Binding a TusA family sulfurtransferase with a helical minibinder

How does a small protein cover a surface on which greasy and charged groups lie side by side? The target, a sulfurtransferase TusA family protein from Thermoprotei, poses this problem at a largely helical site. Isoleucine, valine, methionine and phenylalanine sit among lysines, glutamates and a histidine, with glycine-containing loops alongside. A binder has to shield nonpolar surface from water while leaving polar groups either solvated or paired.

Target sequence: MDPQRIVTLDTRGQLCPKPFIELVKVFMKLGGSGVVRIYTDDETCVNVIPRHAEEVGFQVLSIERREGFIEIVVKMEGGL

The starting design is an 88-residue minibinder that meets the site with its helices 1 and 4.

Starting sequence: NVIMRFKLVLLRVAKALVLMETPMSGDERRRFRRRAAEKRRRVRRVRGSPEEVLSIIEELIESAPGPPSELVQELLDFIRELKRRARQ

In silico complex, binder last:
Amino acid sequence: MDPQRIVTLDTRGQLCPKPFIELVKVFMKLGGSGVVRIYTDDETCVNVIPRHAEEVGFQVLSIERREGFIEIVVKMEGGL
Amino acid sequence: NVIMRFKLVLLRVAKALVLMETPMSGDERRRFRRRAAEKRRRVRRVRGSPEEVLSIIEELIESAPGPPSELVQELLDFIRELKRRARQ
Repeated sequence: MDPQRIVTLDTRGQLCPKPFIELVKVFMKLGGSGVVRIYTDDETCVNVIPRHAEEVGFQVLSIERREGFIEIVVKMEGGL
Repeated sequence: NVIMRFKLVLLRVAKALVLMETPMSGDERRRFRRRAAEKRRRVRRVRGSPEEVLSIIEELIESAPGPPSELVQELLDFIRELKRRARQ
């Protein structure tokens, strides 16, 4: 049982907006709730993903720069 | 319904993907953007009908000139699958 529904989505090597498309697909497959950890190496996505996530009511939990990539963690709450 | 919560996101994603993946002249790009804006206004007004939302988004994607890229086709297939499920 995954009590947090944490899914890792590795989009390194992809250009925006594709990583955000994948994020949306993952949340819809999860039934509209969960936490997705995204890896990206496209600097455009540092702005694109949080902006669009917040516009639709996803919660951006963190944005962290790692060695050679960026980790963005996004939450969608179900049962609203 | 999760589709109703995502309706404007899905439209924005479809618009952006088509614009990034489809070769267009300046005029074609401007016409597509106008069409996207009109469909956004329609989608905003849809209440309680995931199928209608998905149909409007599908129309936008299909209005792009030429054959879809692999990525655009992938999104189109996803939209169509959601639409089939919404009819049930």

All structures here are predicted, and every change in binding is a computational model's assessment of them, not a measurement. Each round makes one edit to the reference, meaning the best binder so far.

Round 1. Met20Ser is predicted to improve binding. The methionine, in helix 1, has no consistent partner on the target, whereas serine just reaches target His52. A short polar side chain plausibly suits the neighbourhood of a histidine better than a long, flexible one that goes unused. The edit is carried forward in a new reference.

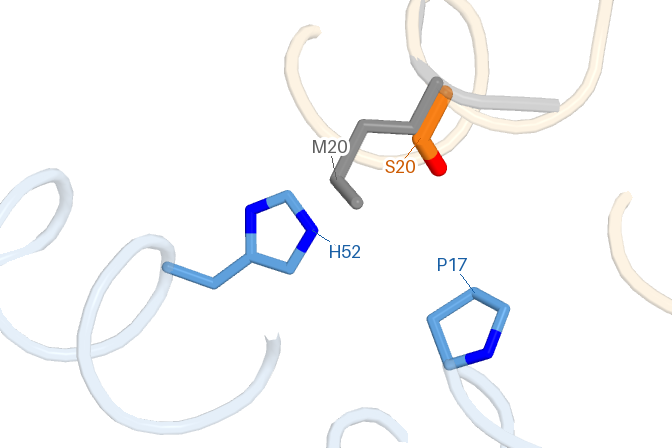
Met20Ser near target Pro17 and His52, with the old binder laid onto the new pose, the old side chain gray, the new one orange and target residues blue. Only one of the repeated predictions is pictured each time, with dashes for its possible hydrogen bonds; the text goes by what most predictions agree on, which may be fewer bonds.

Round 2. With Leu71Lys, in helix 4, computed binding goes down. Leucine rests against target Pro17, Lys18 and Ile21, while lysine keeps only Lys18. The binder shifts, bringing its Val9 onto target Val56 and taking its Phe78 off target Met28. A long, positively charged side chain is probably awkward beside the target's own lysine.

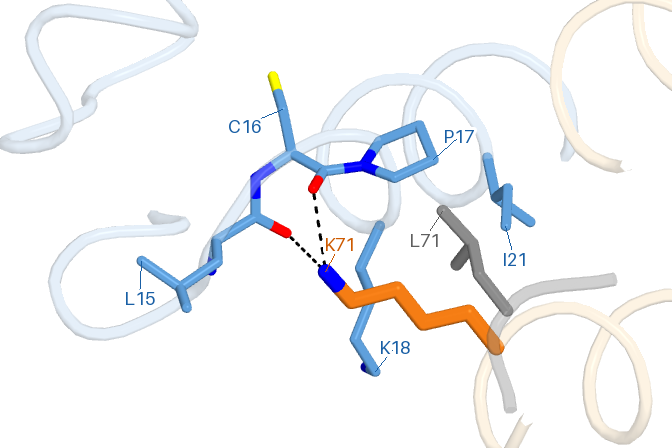
Leu71Lys with target Leu15, Cys16, Pro17, Lys18 and Ile21.

Round 3. Arg5Leu, in helix 1, is predicted to be tolerated. Arginine donates a hydrogen bond to the backbone of target Gly31. The leucine side chain cannot do this and merely brushes Gly31 and Gly32, so the bond appears dispensable here. With nothing gained, the reference keeps arginine.

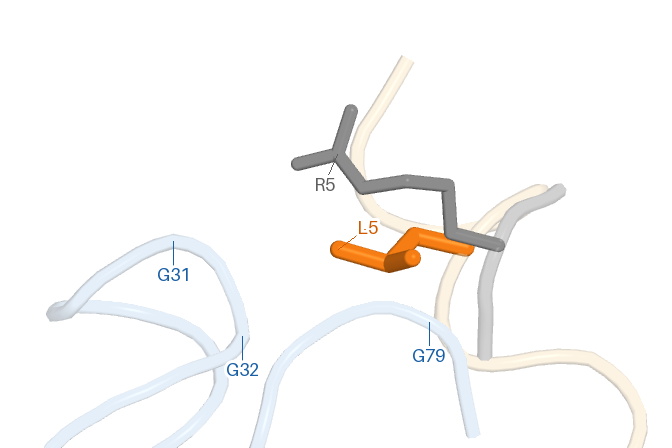
Arg5Leu beside target Gly31, Gly32 and Gly79.

Round 4. Predicted affinity falls sharply with Glu74Arg. This helix 4 glutamate lies against target Lys18 and forms a salt bridge with it, although the like charge of target Glu22 is close. The arginine variant cannot be placed reliably on the target. Attraction to the lysine seems to outweigh repulsion from Glu22, and reversing the charge would turn that attraction into repulsion.

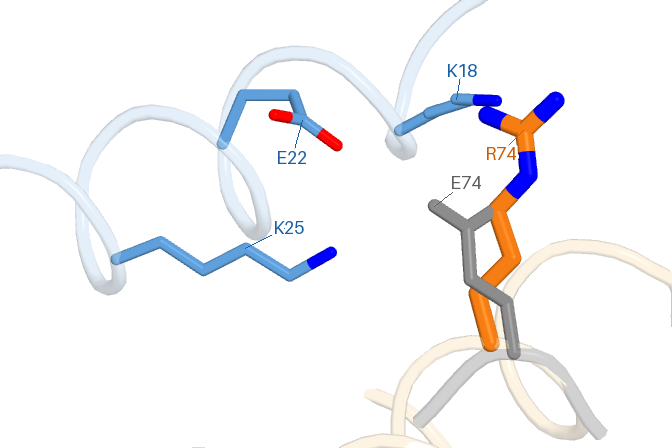
Glu74Arg laid onto the earlier design's pose, with target Lys18, Glu22 and Lys25.

Round 5. Phe78Ile is predicted to impair binding. From helix 4, the phenylalanine lies across target Lys25 and Met28, whereas isoleucine meets Ile21 and Lys25. Both side chains are hydrophobic, so the difference probably lies in size and shape, with a compact branched group covering this surface less well.

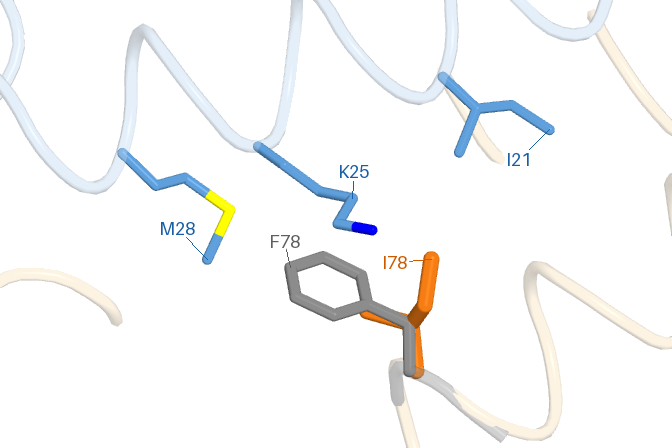
Phe78Ile among target Ile21, Lys25 and Met28.

Round 6. Phe6Thr leaves computed binding about level. The helix 1 phenylalanine contacts target Phe27, Met28, Gly32 and Met76. Threonine retains Met28 and Gly32, and binder Leu82 also comes away from Met28. The ring apparently contributes less than its broad footprint suggests. The edit is not carried forward.

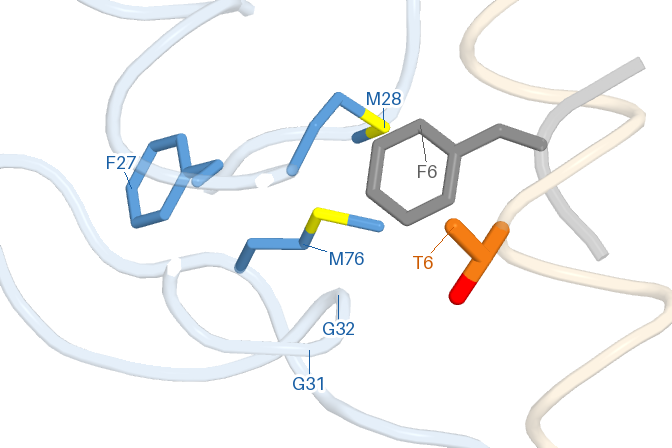
Phe6Thr with target Phe27, Met28, Gly31, Gly32 and Met76.

Round 7. Val9Tyr is predicted to be damaging. Valine, in helix 1, sits against target Phe58 and Leu80, and tyrosine exchanges Leu80 for Met76. Nearby, binder Phe6 leaves target Phe27 and Met28 and picks up Gly31, while binder Leu82 loses Met28. The larger side chain may be accommodated only at the expense of the surrounding packing.

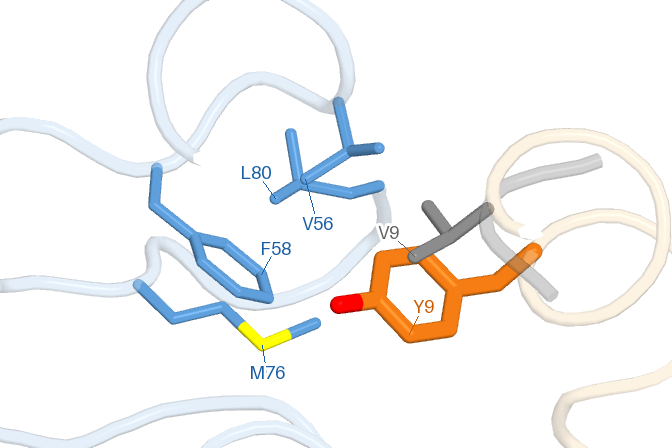
Val9Tyr near target Val56, Phe58, Met76 and Leu80.

Round 8. On making Leu17Lys, computed binding goes down steeply. This helix 1 leucine covers target Pro17 and Ile21, and with lysine the model finds no convincing arrangement of the complex. The likely cost is desolvation: a charged amine would have to shed water against nonpolar side chains that offer nothing in return.

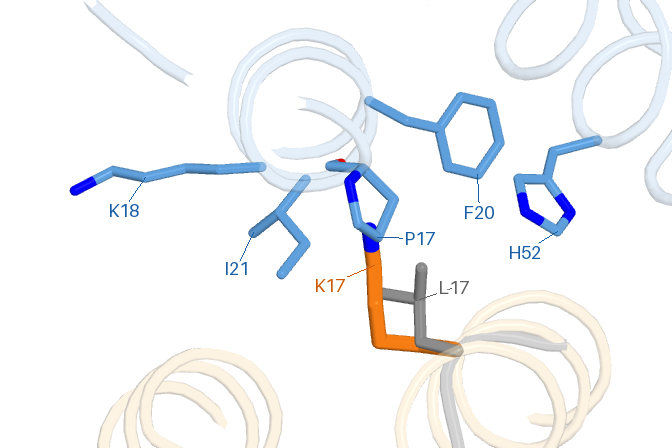
Leu17Lys laid onto the earlier design's pose, with target Pro17, Lys18, Phe20, Ile21 and His52.

Round 9. Ala16Pro makes little difference to predicted affinity. Alanine, in helix 1, only grazes target His52 and Glu55, while proline meets target Pro17 with the binder docked differently. Proline lacks the backbone NH that helices use for hydrogen bonding, which may contribute to the rearrangement. Similar outcomes need not mean similar structures. Alanine stays in the reference.

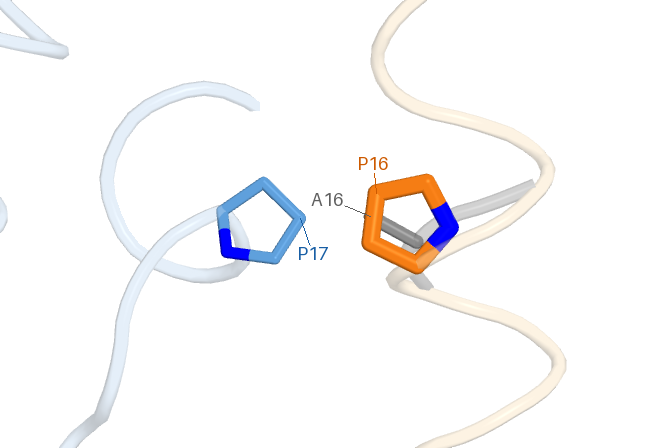
Ala16Pro beside target Pro17, with the old binder laid onto the new pose.

Round 10. Phe78Val is predicted to impair binding severely. The edit removes the ring that spans target Lys25 and Met28, and no trustworthy bound structure emerges. Valine is branched like isoleucine but smaller, and it fares worse, suggesting that helix 4 needs substantial bulk here to reach the target.

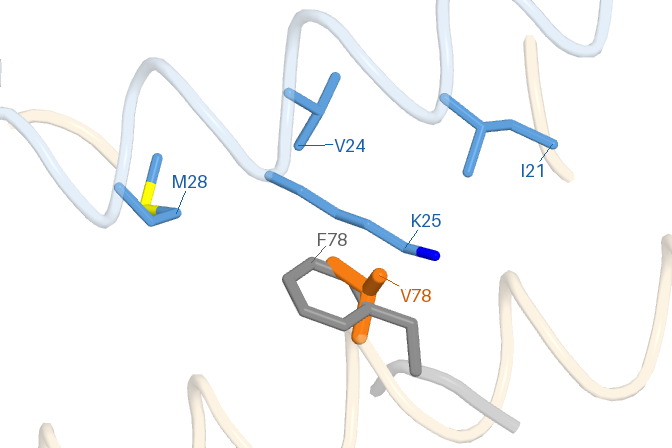
Phe78Val with target Ile21, Val24, Lys25 and Met28.

Round 11. Phe78Tyr is predicted to be tolerated. Tyrosine keeps the contact with target Lys25 but gives up Met28. Since isoleucine also loses Met28, that loss alone cannot explain its poorer result. A better inference is that a broad aromatic ring suits the hydrocarbon stretch of the lysine. The reference retains phenylalanine.

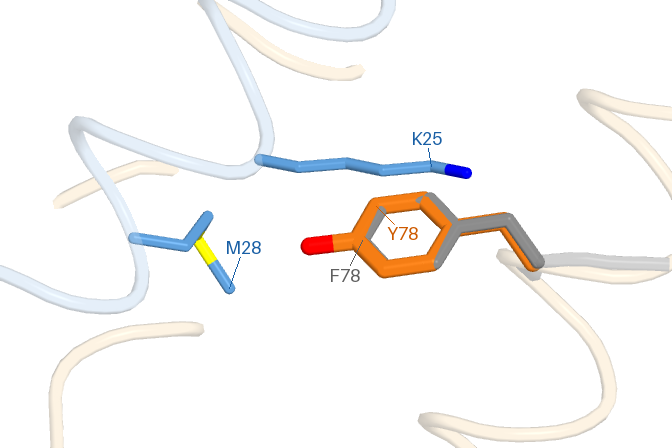
Phe78Tyr beside target Lys25 and Met28.

Round 12. Predicted affinity rises sharply with Phe6Asn. Of the ring's target partners, Phe27, Met28, Gly32 and Met76, asparagine keeps only Met76. Elsewhere, binder Glu74 gains target Ile21, and binder Leu82 loses target Met28. These contacts do not explain so large a gain. An amide may suit the backbone of the nearby glycine loops in a way that threonine's hydroxyl does not. Asn6 joins Ser20 in the reference.

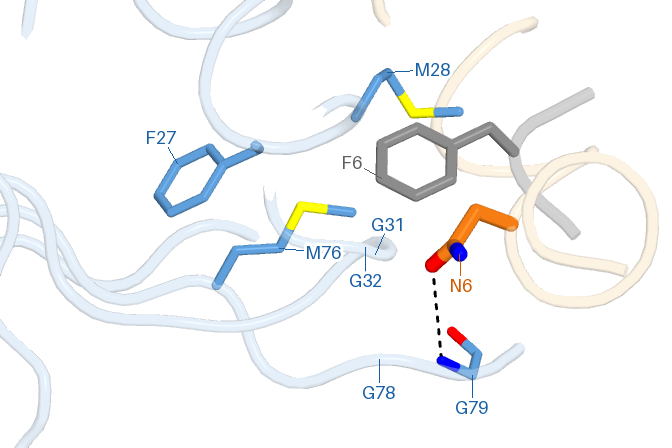
Phe6Asn with target Phe27, Met28, Gly31, Gly32, Met76, Gly78 and Gly79.

Round 13. Leu10Glu, in helix 1, is predicted to be very damaging. Both side chains touch target Met28, but their surroundings differ. Binder Val2 loses target Met28 and Gly31, and binder Asn6 takes over from Arg5 in hydrogen bonding to the Gly31 backbone. New contacts of Asn6 with target Gly32 and binder Phe78 with target Lys29 do not compensate. A carboxylate pressed against methionine is probably costly to strip of water.

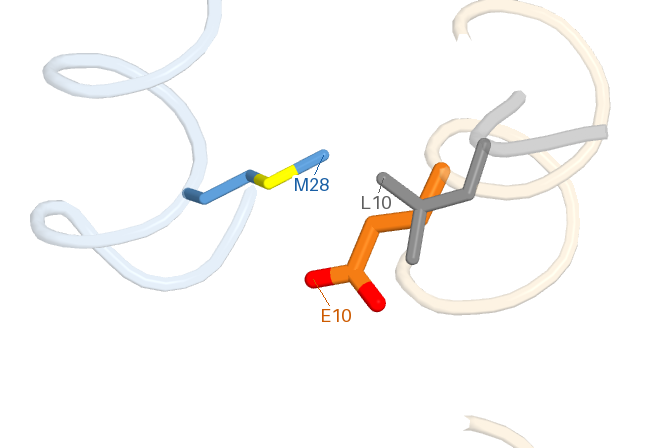
Leu10Glu beside target Met28.

Round 14. Computed binding goes down with Ser20Gly. Serine's light touch on target His52 disappears, and glycine makes no lasting contact. The cause could be the missing hydroxyl, glycine's tendency to loosen a helix, or both. Taken with the methionine result, this suggests that smallness alone is not enough at position 20.

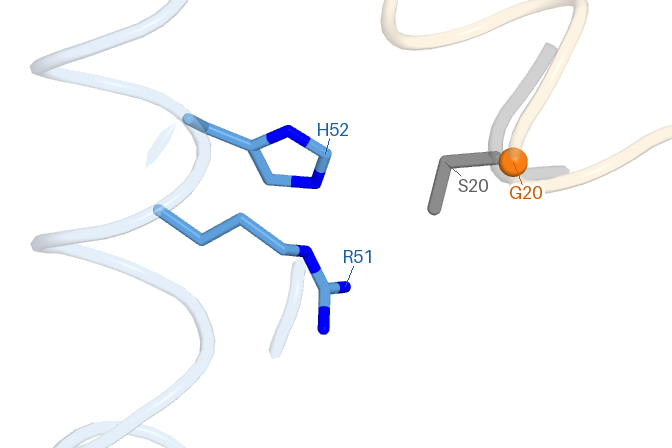
Ser20Gly near target Arg51 and His52.

Round 15. Arg5Ser is predicted to impair binding. The hydrogen bond to target Gly31 gives way to a glancing contact with target Gly79, and binder Glu74 slips off target Ile21. Leucine lacks the same bond yet is tolerated, so side-chain bulk or helix stability may matter more. The comparison is imperfect, because the leucine variant still carries Phe6.

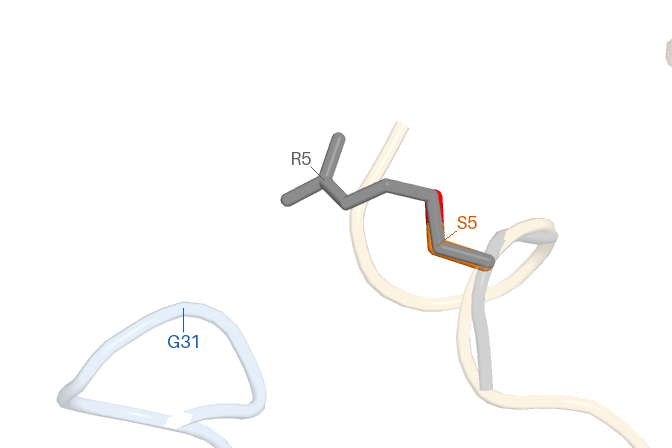
Arg5Ser beside target Gly31.

Round 16. With Val13Asp, predicted affinity falls a long way. This helix 1 valine nestles against target Val24 and Val56, and the aspartate variant has no dependable docked position. The two side chains are similar in size, which points to chemistry as the cause: a negative charge would sit poorly between nonpolar groups.

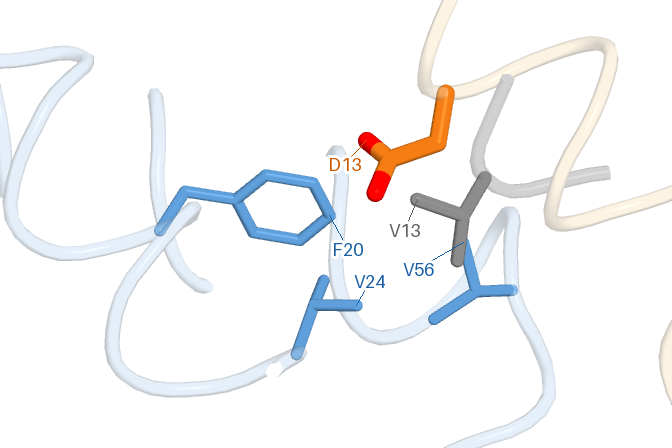
Val13Asp among target Phe20, Val24 and Val56.

Round 17. Leu71Met is predicted to be damaging. Methionine preserves leucine's contacts with target Pro17 and Ile21 but drops Lys18, against which binder Glu74 now rests. As methionine is neutral, charge cannot account for both this result and that of lysine. Their shared length and flexibility may be the liability.

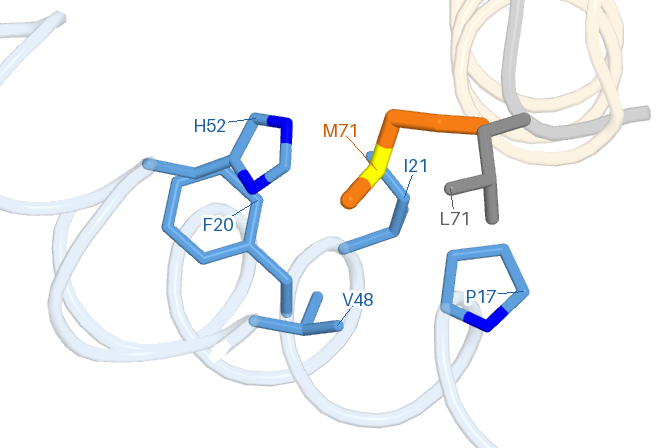
Leu71Met with target Pro17, Phe20, Ile21, Val48 and His52, the old binder laid onto the new pose.

Round 18. Arg12Gln sends computed binding far down. From helix 1, arginine lies along target Val56 and hydrogen bonds to its backbone, whereas glutamine only skims Glu55 and Val56. The binder shifts: its Val2 and Arg5 lose target Gly31, its Asn6 trades target Met76 for Met28, and its Leu71 meets target His52. Glutamine can donate hydrogen bonds too, but it may be too short to hold the helix in place.

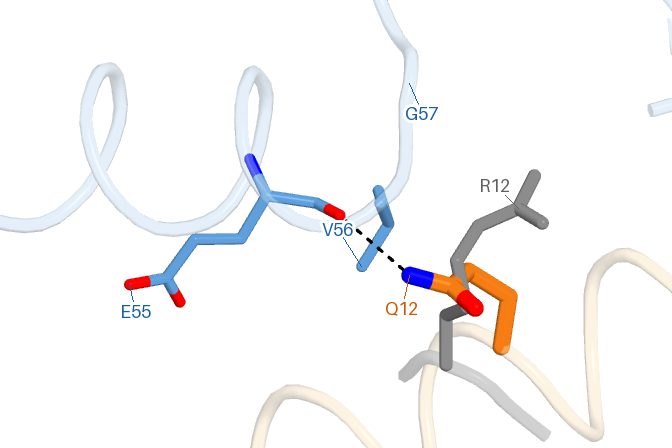
Arg12Gln near target Glu55, Val56 and Gly57.

Round 19. Leu71Ala is predicted to be advantageous. Alanine gives up target Lys18 and Ile21 and keeps Pro17, while on helix 1, binder Ser20 now forms a hydrogen bond to target His52. A small side chain may let the binder settle more comfortably, a reading that also fits the poorer results for lysine and methionine. The edit enters the reference.

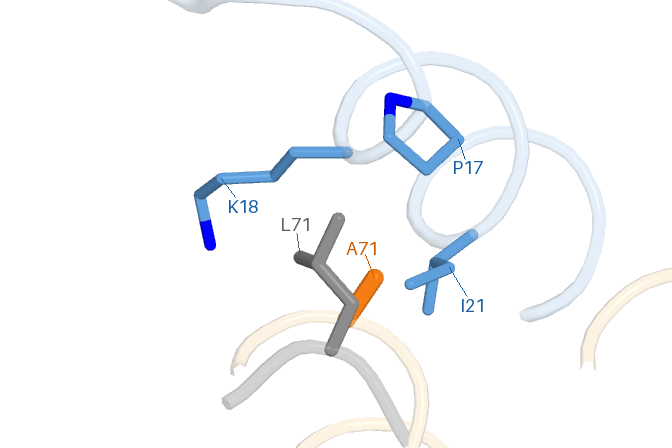
Leu71Ala with target Pro17, Lys18 and Ile21.

The best design overall combines Met20Ser, Phe6Asn and Leu71Ala. Its predicted binding is far better than that of the start, and its interface is modelled with confidence.

Final sequence: NVIMRNKLVLLRVAKALVLSETPMSGDERRRFRRRAAEKRRRVRRVRGSPEEVLSIIEELIESAPGPPSEAVQELLDFIRELKRRARQ

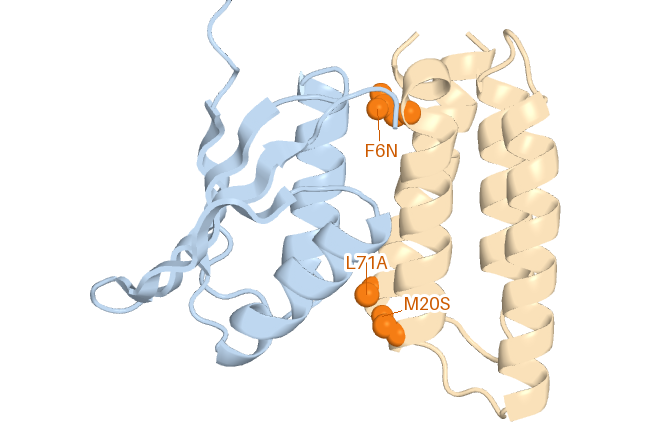
The whole final complex, with the target pale blue, the binder pale orange and side chains that differ from the start as orange spheres.

What, then, does this target want from a binder? The predictions favor a nonpolar stripe along helix 1. In the final complex, binder Val9 meets target Phe58 and Met76, Leu10 meets target Met28, Val13 sits among target Phe20, Val24 and Val56, and Leu17 covers target Pro17 and Ile21. Binder Val2 extends the stripe toward target Met28 and Gly31, although no edit tests it.

Around that stripe, they favor hydrogen-bonding side chains of suitable reach: a long Arg12 for the backbone of target Val56, a short Ser20 for target His52, and Asn6, which in the final model bonds to the backbone of target Gly79. Binder position 5 accepts arginine or, at least alongside Phe6, leucine. On helix 4, the preferences are a small alanine at 71, an aromatic ring at 78 against target Lys25, and a glutamate at 74, which in the final model forms salt bridges with target Lys18 and Lys25.

The predictions disfavor introducing charge at binder positions 10, 13 and 17, or reversing it at 74. They also argue against a bulky tyrosine at 9, long flexible chains at 71, smaller branched ones at 78, and shortening to serine at 5, glutamine at 12 or glycine at 20. Overall, they favor matching each side chain's size and polarity to its surroundings over simply touching more of the target.